The target is a thioesterase domain-containing protein from Streptococcus, possibly a single domain of a larger chain. The binding site spans a loop, the strand that follows it and a neighbouring helical surface.

Target sequence: MSDNHLHEIRVFENFDMVSFEKGHVIVTTEVVDKSLNYYGFAHGGYIFTLCDQISGLVSISTGFDAVTLQSSINYLKSGKLGDTLLIDGRCVHDGRTTKVVDVTVTNQLKQEVAKATFTMFVTGKRKDD

Starting nanobody (VHH): QVQLQESGGGLVQAGGSLRLSCAASGGTVEPFIMAWFRQAPGKAREFAAGIDSLRGTIDYEDSVKGRFTISRDNAKNTMYLQMNSLKPEDTAVYYCAAGWGLLGAILSSESNYKYWGKGTQVTVSS

Computed backbone of the complex, before any changes:
Amino acid sequence: MSDNHLHEIRVFENFDMVSFEKGHVIVTTEVVDKSLNYYGFAHGGYIFTLCDQISGLVSISTGFDAVTLQSSINYLKSGKLGDTLLIDGRCVHDGRTTKVVDVTVTNQLKQEVAKATFTMFVTGKRKDD
Amino acid sequence: QVQLQESGGGLVQAGGSLRLSCAASGGTVEPFIMAWFRQAPGKAREFAAGIDSLRGTIDYEDSVKGRFTISRDNAKNTMYLQMNSLKPEDTAVYYCAAGWGLLGAILSSESNYKYWGKGTQVTVSS
């Protein structure tokens, strides 16, 4: 009866910031039980949400707030419970109205888990601190 | 791994001032958000003030607005809480918290902070 196919998927509870440079942001996270799909692998939505958030941070690192306009993602290998995922976002087009961010997700064995591209729409310039 | 060390607590008379400090160390990338939470005797821990250096925002709990000022010196990797016009109700253990705020810019949510200090006691006498 209650098989929980629609149960909560948790993200962003256990990440570390590895690098935050202009146009290039790297974080790591561990795949935990709350991030798994029905088959026991990292949920595709979990992986996508990691990529989307990193794309936002990449835009911020270039001095601009932005929202996602369009994206595509390919899932290349399953993420498994206990895997350490490295999410590497790099701005490949730094335009005035749009920014394009490539995101690569690799596991602890340096195998590609996912690759994504995000087109970000600039919503404002950030103030220097 | 980021480590947080609070200082500046103590005993002060009502109407007085204290300045709390929180030094952050041990991280390759400095936390984007930092906050002060406080826990009065017999009460739940509550948000007092927070600062988001990435988004450029500051937030205060209503009961401290106008009396407390949060600031951050990035060169020293230190956050401060200037507490003026102190009241006996401000008596609490004050905790420094830090994180990156990827769950949004809600500075009052404890879930945004990965690292916590051990706290410093502030006691305001009548």

Residues are numbered sequentially along each chain, not by an antibody scheme. Nothing here has been measured: all structures and outcomes are computed predictions.

The nanobody initially meets the target through Val29 and Phe32 in CDR1, Leu54 in CDR2, and Trp100, Leu102, Lys114 and Tyr115 in CDR3. Each trial makes substitutions in the running best nanobody and is compared with it.

## Trial 1: Gly56Thr and Trp100Tyr

Gly56 in CDR2 has no steady contact, while Trp100 packs against target Phe15 and Met17. Predicted binding after Gly56Thr and Trp100Tyr is much weaker, and no reliable pose emerges. The smaller ring may cover less hydrophobic surface, or threonine may restrict CDR2.

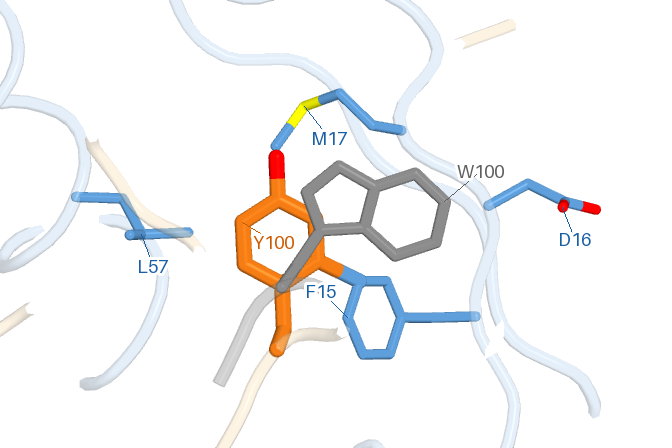
Trp100Tyr beside target Phe15 and Met17, with the old side chain gray, the new one orange and target residues blue. Throughout, dashed lines are the polar contacts of just the one model drawn; the text follows the consensus of the predictions, so the two can differ.

## Trial 2: Val29Asn, Leu54Gln and Arg55Trp

Val29 rests on target Met17 and Ser19. Leu54 lies against target Phe20 and Ile60, with a backbone hydrogen bond to Arg126, which the binder's Arg55 grazes. If the binder takes on Val29Asn, Leu54Gln and Arg55Trp, its engagement will likely be severely impaired. The variant cannot be placed with confidence, perhaps because two hydrophobic contacts become polar at once.

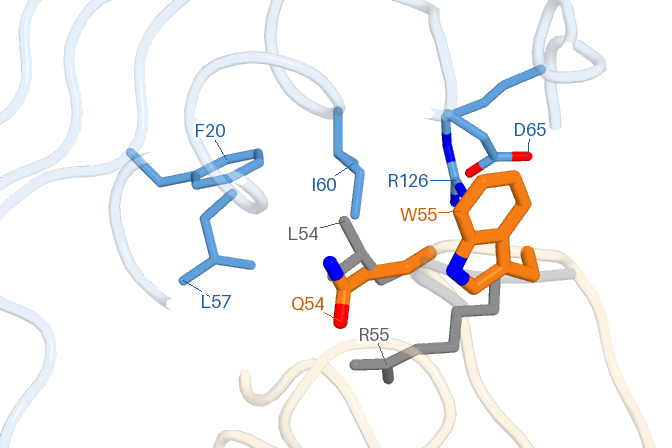
Leu54Gln and Arg55Trp, laid onto the earlier pose, near target Phe20, Ile60 and Arg126.

## Trial 3: Phe32Ser

Phe32 packs against target Met17 and Phe20. Set against the running best, Phe32Ser is at a plain disadvantage in predicted binding. Its pose is uncertain, and a small polar serine presumably leaves this hydrophobic patch uncovered.

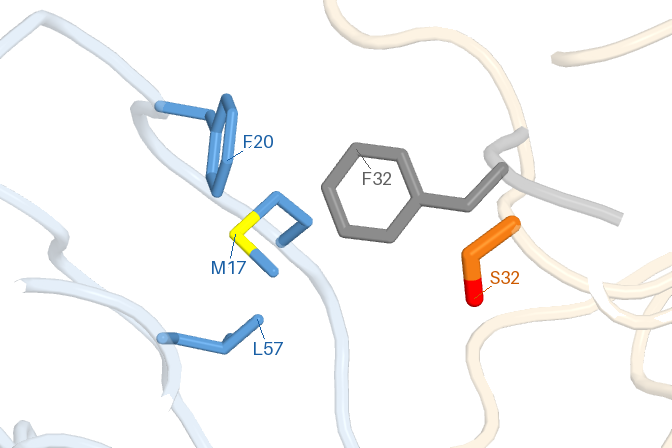
Phe32Ser beside target Met17, Phe20 and Leu57.

## Trial 4: Val29Tyr

Val29 contacts Met17 and Ser19 on the target strand. Predicted binding after Val29Tyr is stronger, and the variant becomes the running best. Tyrosine keeps both contacts, reaches target Phe20 and hydrogen-bonds to its backbone. Elsewhere, Phe32 gains target Leu57 and Trp100 gains Glu13, while Leu54 loses Phe20 and Leu102 loses Phe12. A long ring with a polar tip probably suits a strand offering both packing surface and accessible backbone.

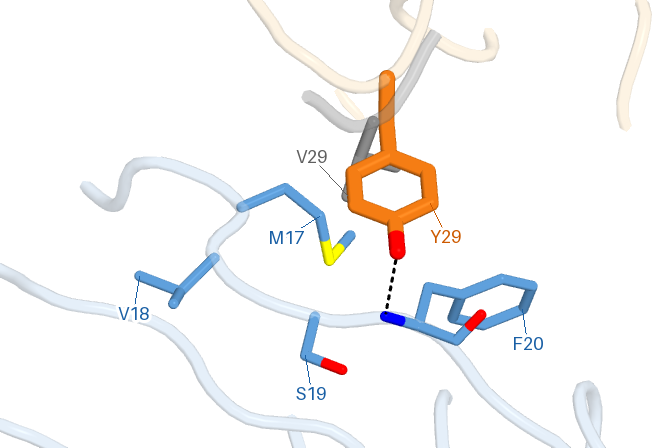
Val29Tyr along target Met17, Val18, Ser19 and Phe20.

## Trial 5: Tyr29Leu, Leu102Ala and Leu103Ile

Tyr29 lies along the target strand. In CDR3, Leu102 packs against target Phe15, Gln53 and Leu57, and Leu103 against Val11, Phe12 and Glu13. With Tyr29Leu, Leu102Ala and Leu103Ile, engagement will likely be greatly impaired. No dependable pose is found. Leucine lacks tyrosine's hydroxyl and alanine offers little packing surface, but the three effects cannot be separated here.

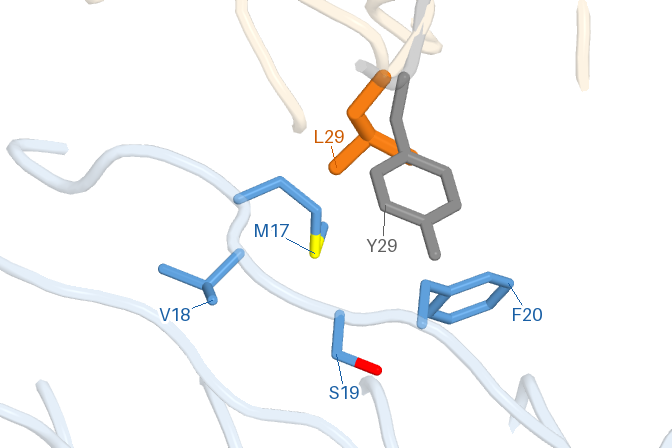
Tyr29Leu, laid onto the earlier pose, beside target Met17, Ser19 and Phe20.

## Trial 6: Leu103Phe

Leu103 sits against the target loop at Val11, Phe12 and Glu13. Between Leu103Phe and the running best, predicted binding heavily favors the running best. The variant has no settled position, suggesting that a rigid ring is too bulky here, hydrophobic though it is.

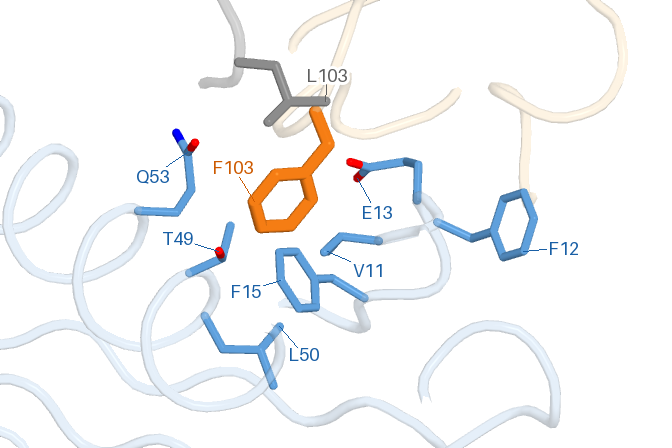
Leu103Phe among target Val11, Phe12, Glu13 and Gln53.

## Trial 7: Leu103Ile

Leu103Ile replaces the same leucine, against target Val11, Phe12 and Glu13, with its isomer. Predicted binding is much weaker, again without a trustworthy pose. Since size and hydrophobicity barely change, shape probably matters: isoleucine branches closer to the backbone. This substitution alone could account for the outcome of trial 5.

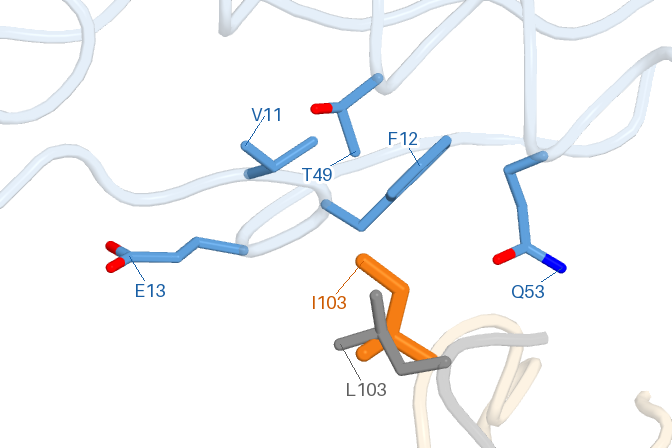
Leu103Ile beside target Val11, Phe12 and Glu13.

## Trial 8: Gly56Lys

Gly56 makes no lasting contact with the target. If the binder takes on Gly56Lys, its engagement will likely be sharply impaired. The pose becomes uncertain, and no lost glycine contact explains why. CDR2 may need a backbone conformation that glycine adopts most easily, which would also fit trial 1.

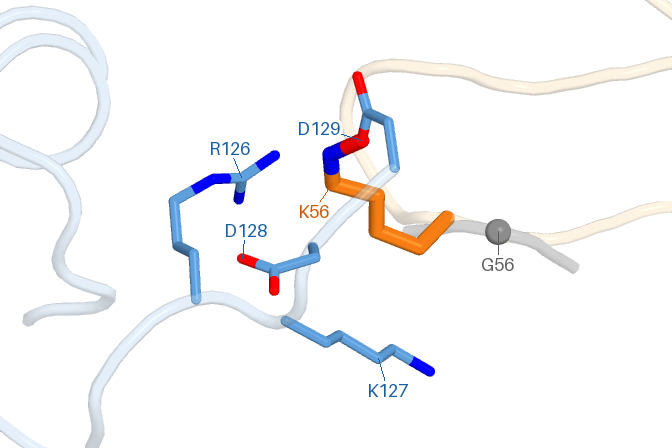
Gly56Lys near target Arg126, Lys127, Asp128 and Asp129.

## Trial 9: Thr28Lys and Asn112His

Thr28 in CDR1 has no steady contact, and Asn112 in CDR3 only brushes target Glu13. Against the running best, Thr28Lys with Asn112His has the advantage in predicted binding, and both are carried forward. Lys28 lightly touches target Glu21, and His112 still brushes Glu13. Tyr29 gains a hydrogen bond to target Glu21, while Ser111 loses its packing on Phe12 and Lys114 a hydrogen bond to Asn14. A positive charge near glutamate may help, though neither substitution is isolated.

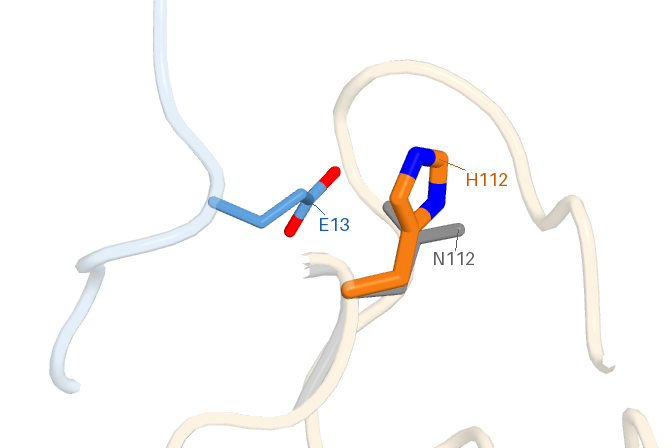
Asn112His beside target Glu13, with the old binder laid onto the new pose.

## Trial 10: Leu54Tyr, Leu103Val and Lys114Arg

Leu54 makes a backbone hydrogen bond to target Arg126, and Leu103 now also reaches target Phe15 and Gln53. Lys114 packs along target Asn14, Phe15 and Asp16, hydrogen-bonding to the Asn14 backbone and forming a salt bridge with Asp16. Predicted binding after Leu54Tyr, Leu103Val and Lys114Arg is weaker.

Tyr54 packs against target Ile60 and Arg126 but lacks the hydrogen bond. Val103 holds the loop yet falls short of target Phe15 and Gln53. Arg114 retains only the salt bridge and the packing on target Asn14. These losses plausibly outweigh the gains. The contacts do not explain why a pose survives with valine here but not with isoleucine earlier.

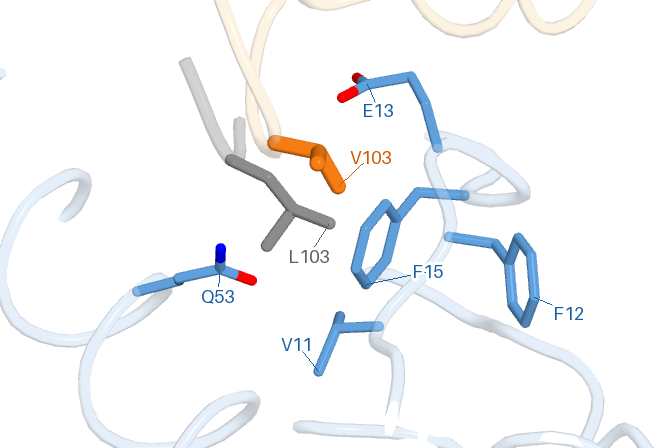
Leu103Val among target Val11, Phe12, Glu13, Phe15 and Gln53.

## Trial 11: Lys28Ile, Leu103Trp and Gly104Asp

Lys28 grazes target Glu21, Leu103 fits between the target loop and Gln53, and Gly104 grazes target Glu13. With Lys28Ile, Leu103Trp and Gly104Asp, engagement will likely be severely impaired. No credible pose results. Tryptophan may crowd the site, as phenylalanine seems to, and aspartate may repel target Glu13.

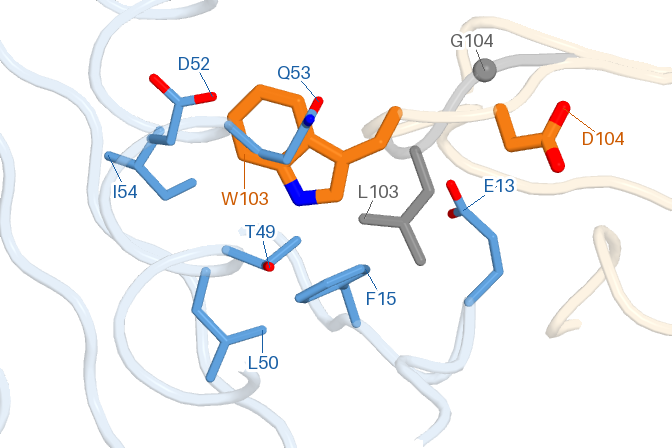
Leu103Trp and Gly104Asp, laid onto the earlier pose, near target Glu13, Phe15, Asp52 and Gln53.

## Trial 12: Leu102Val and Gly104His

Leu102 packs against target Phe15 and Leu57 and makes a backbone hydrogen bond to Glu13, which Gly104 just touches. Comparing Leu102Val and Gly104His with the running best, the predicted advantage stays with the running best. Val102 keeps the hydrogen bond and target Phe15 but loses Leu57, as does Phe32. His104 merely brushes target Gln53. Valine may be too short to reach the helix, although histidine could also contribute.

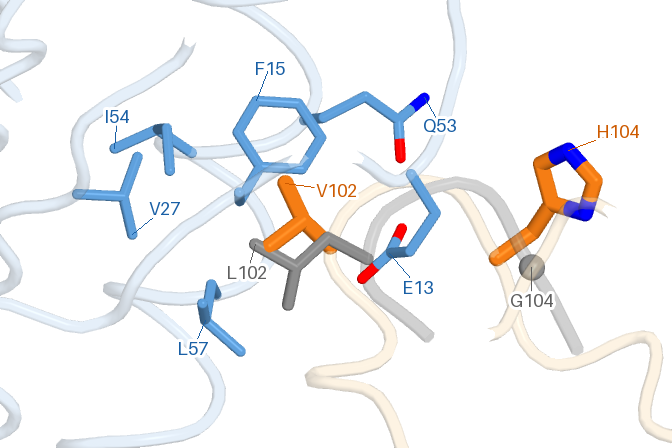
Leu102Val and Gly104His near target Glu13, Phe15, Gln53 and Leu57.

## Trial 13: Trp100Val and Leu102Val

Trp100 covers target Phe15 and Met17 and hydrogen-bonds to the Phe15 backbone, while Leu102 spans target Phe15 and Leu57. Predicted binding after Trp100Val and Leu102Val is much weaker, with no well-defined pose. Because a pose persists with Val102 in trial 12, losing the broad indole ring is the likelier cause of the larger drop.

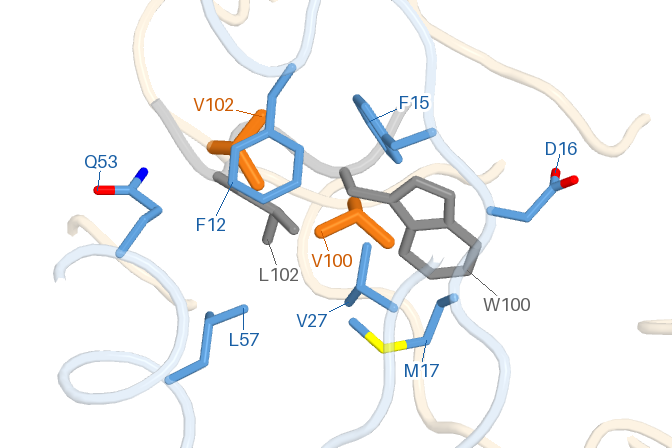
Trp100Val and Leu102Val around target Phe15, Met17 and Leu57.

## Trial 14: Lys114Asn

Lys114 runs along target Asn14 and Phe15 and pairs with Asp16. If the binder takes on Lys114Asn, its engagement will likely be greatly impaired. The variant cannot be positioned reliably. Short, neutral asparagine cannot form the salt bridge that arginine retains in trial 10, suggesting a need for both charge and reach.

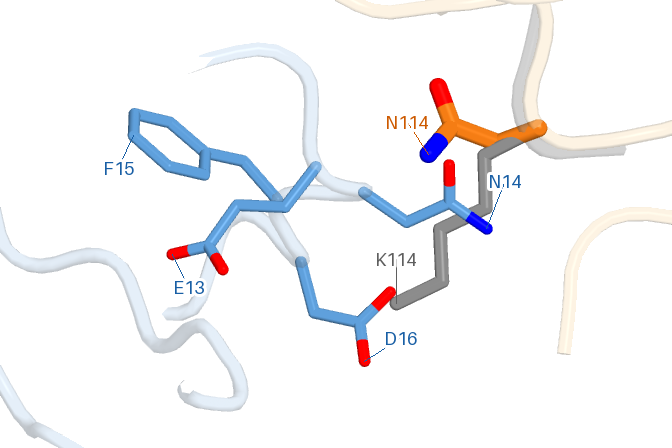
Lys114Asn beside target Asn14, Phe15 and Asp16.

## Trial 15: Ser53Thr, Gly104Tyr and His112Ser

The binder's Ser53, in CDR2, has no steady contact, while Gly104 and His112 each skim target Glu13. Against the running best, Ser53Thr, Gly104Tyr and His112Ser together have the advantage in predicted binding, and all three are kept. Thr53 still makes no steady contact and Ser112 remains marginal, but Tyr104 packs against target Glu13. Its ring plausibly covers the glutamate's nonpolar stem, although the gain can be credited only to the set.

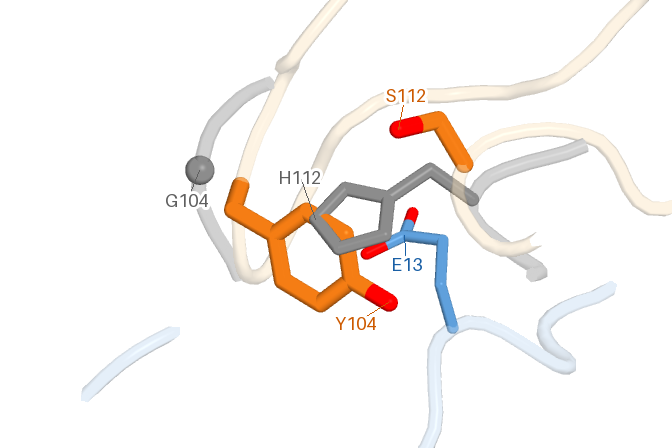
Gly104Tyr and His112Ser beside target Glu13.

## Trial 16: Tyr29Ser and Trp100Lys

Tyr29 spans target Met17 to Glu21, hydrogen-bonding to Glu21 and the Phe20 backbone, and Trp100 covers target Phe15 and Met17. Predicted binding after Tyr29Ser and Trp100Lys is much weaker, and no convincing pose remains. Removing two rings and placing a charge against hydrophobic surface probably undermines the packing around target Met17.

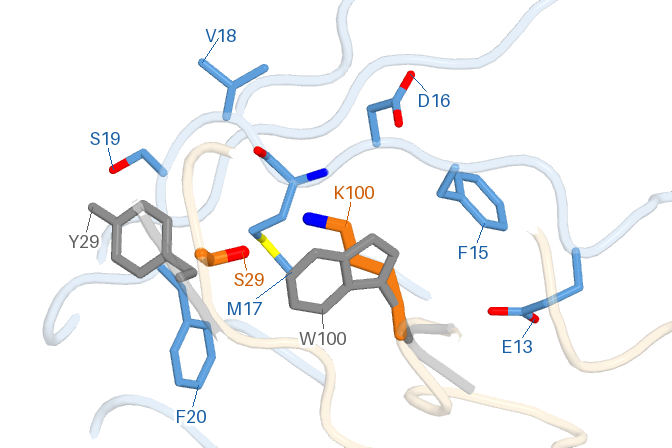
Tyr29Ser and Trp100Lys, laid onto the earlier pose, along target Phe15, Met17, Ser19 and Phe20.

## The resulting design

The best design overall is that of trial 15, which differs from the start by Thr28Lys, Val29Tyr, Ser53Thr, Gly104Tyr and Asn112Ser. It is predicted to bind far better than the starting nanobody, with a confidently modelled interface.

Final nanobody: QVQLQESGGGLVQAGGSLRLSCAASGGKYEPFIMAWFRQAPGKAREFAAGIDTLRGTIDYEDSVKGRFTISRDNAKNTMYLQMNSLKPEDTAVYYCAAGWGLLYAILSSESSYKYWGKGTQVTVSS

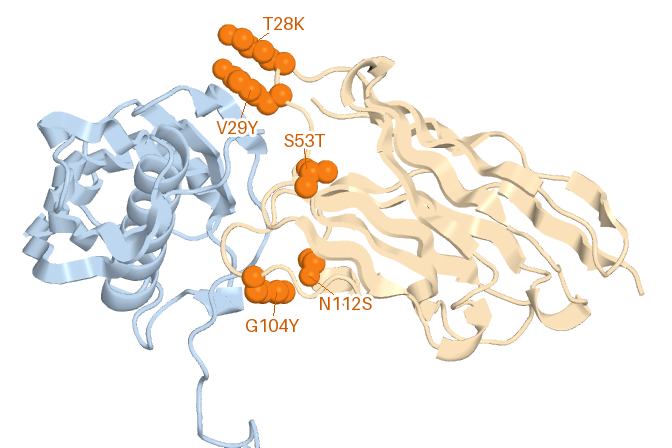
The final complex, with the target pale blue, the binder pale orange and the side chains that differ from the start as orange spheres.

## What the target wants

The predictions favor aromatic coverage of the target strand and adjoining loop. Binder Tyr29, the only substitution to give a gain on its own, combines packing with hydrogen bonds to target Phe20 and Glu21. Phe32 covers target Met17, Phe20 and Leu57, and Trp100 covers Phe15 and Met17.

Between the target loop and helix, they favor leucine at binder positions 102 and 103, with most direct evidence at 103. The backbone of binder residues 101 to 103 hydrogen-bonds to target Glu13. Target Asp16 calls for a long, positive side chain at binder position 114, supported by a hydrogen bond from Tyr115. The binder's periphery appears more tolerant, accepting Lys28, Thr53, Tyr104 and either histidine or serine at 112, though each arrives with other substitutions.

The predictions argue against shrinking the binder's aromatic residues or shortening Leu102, against a ring or a β-branched side chain at 103, and against removing the charge at 114. They also favor keeping Gly56, even though it makes no steady contact with the target.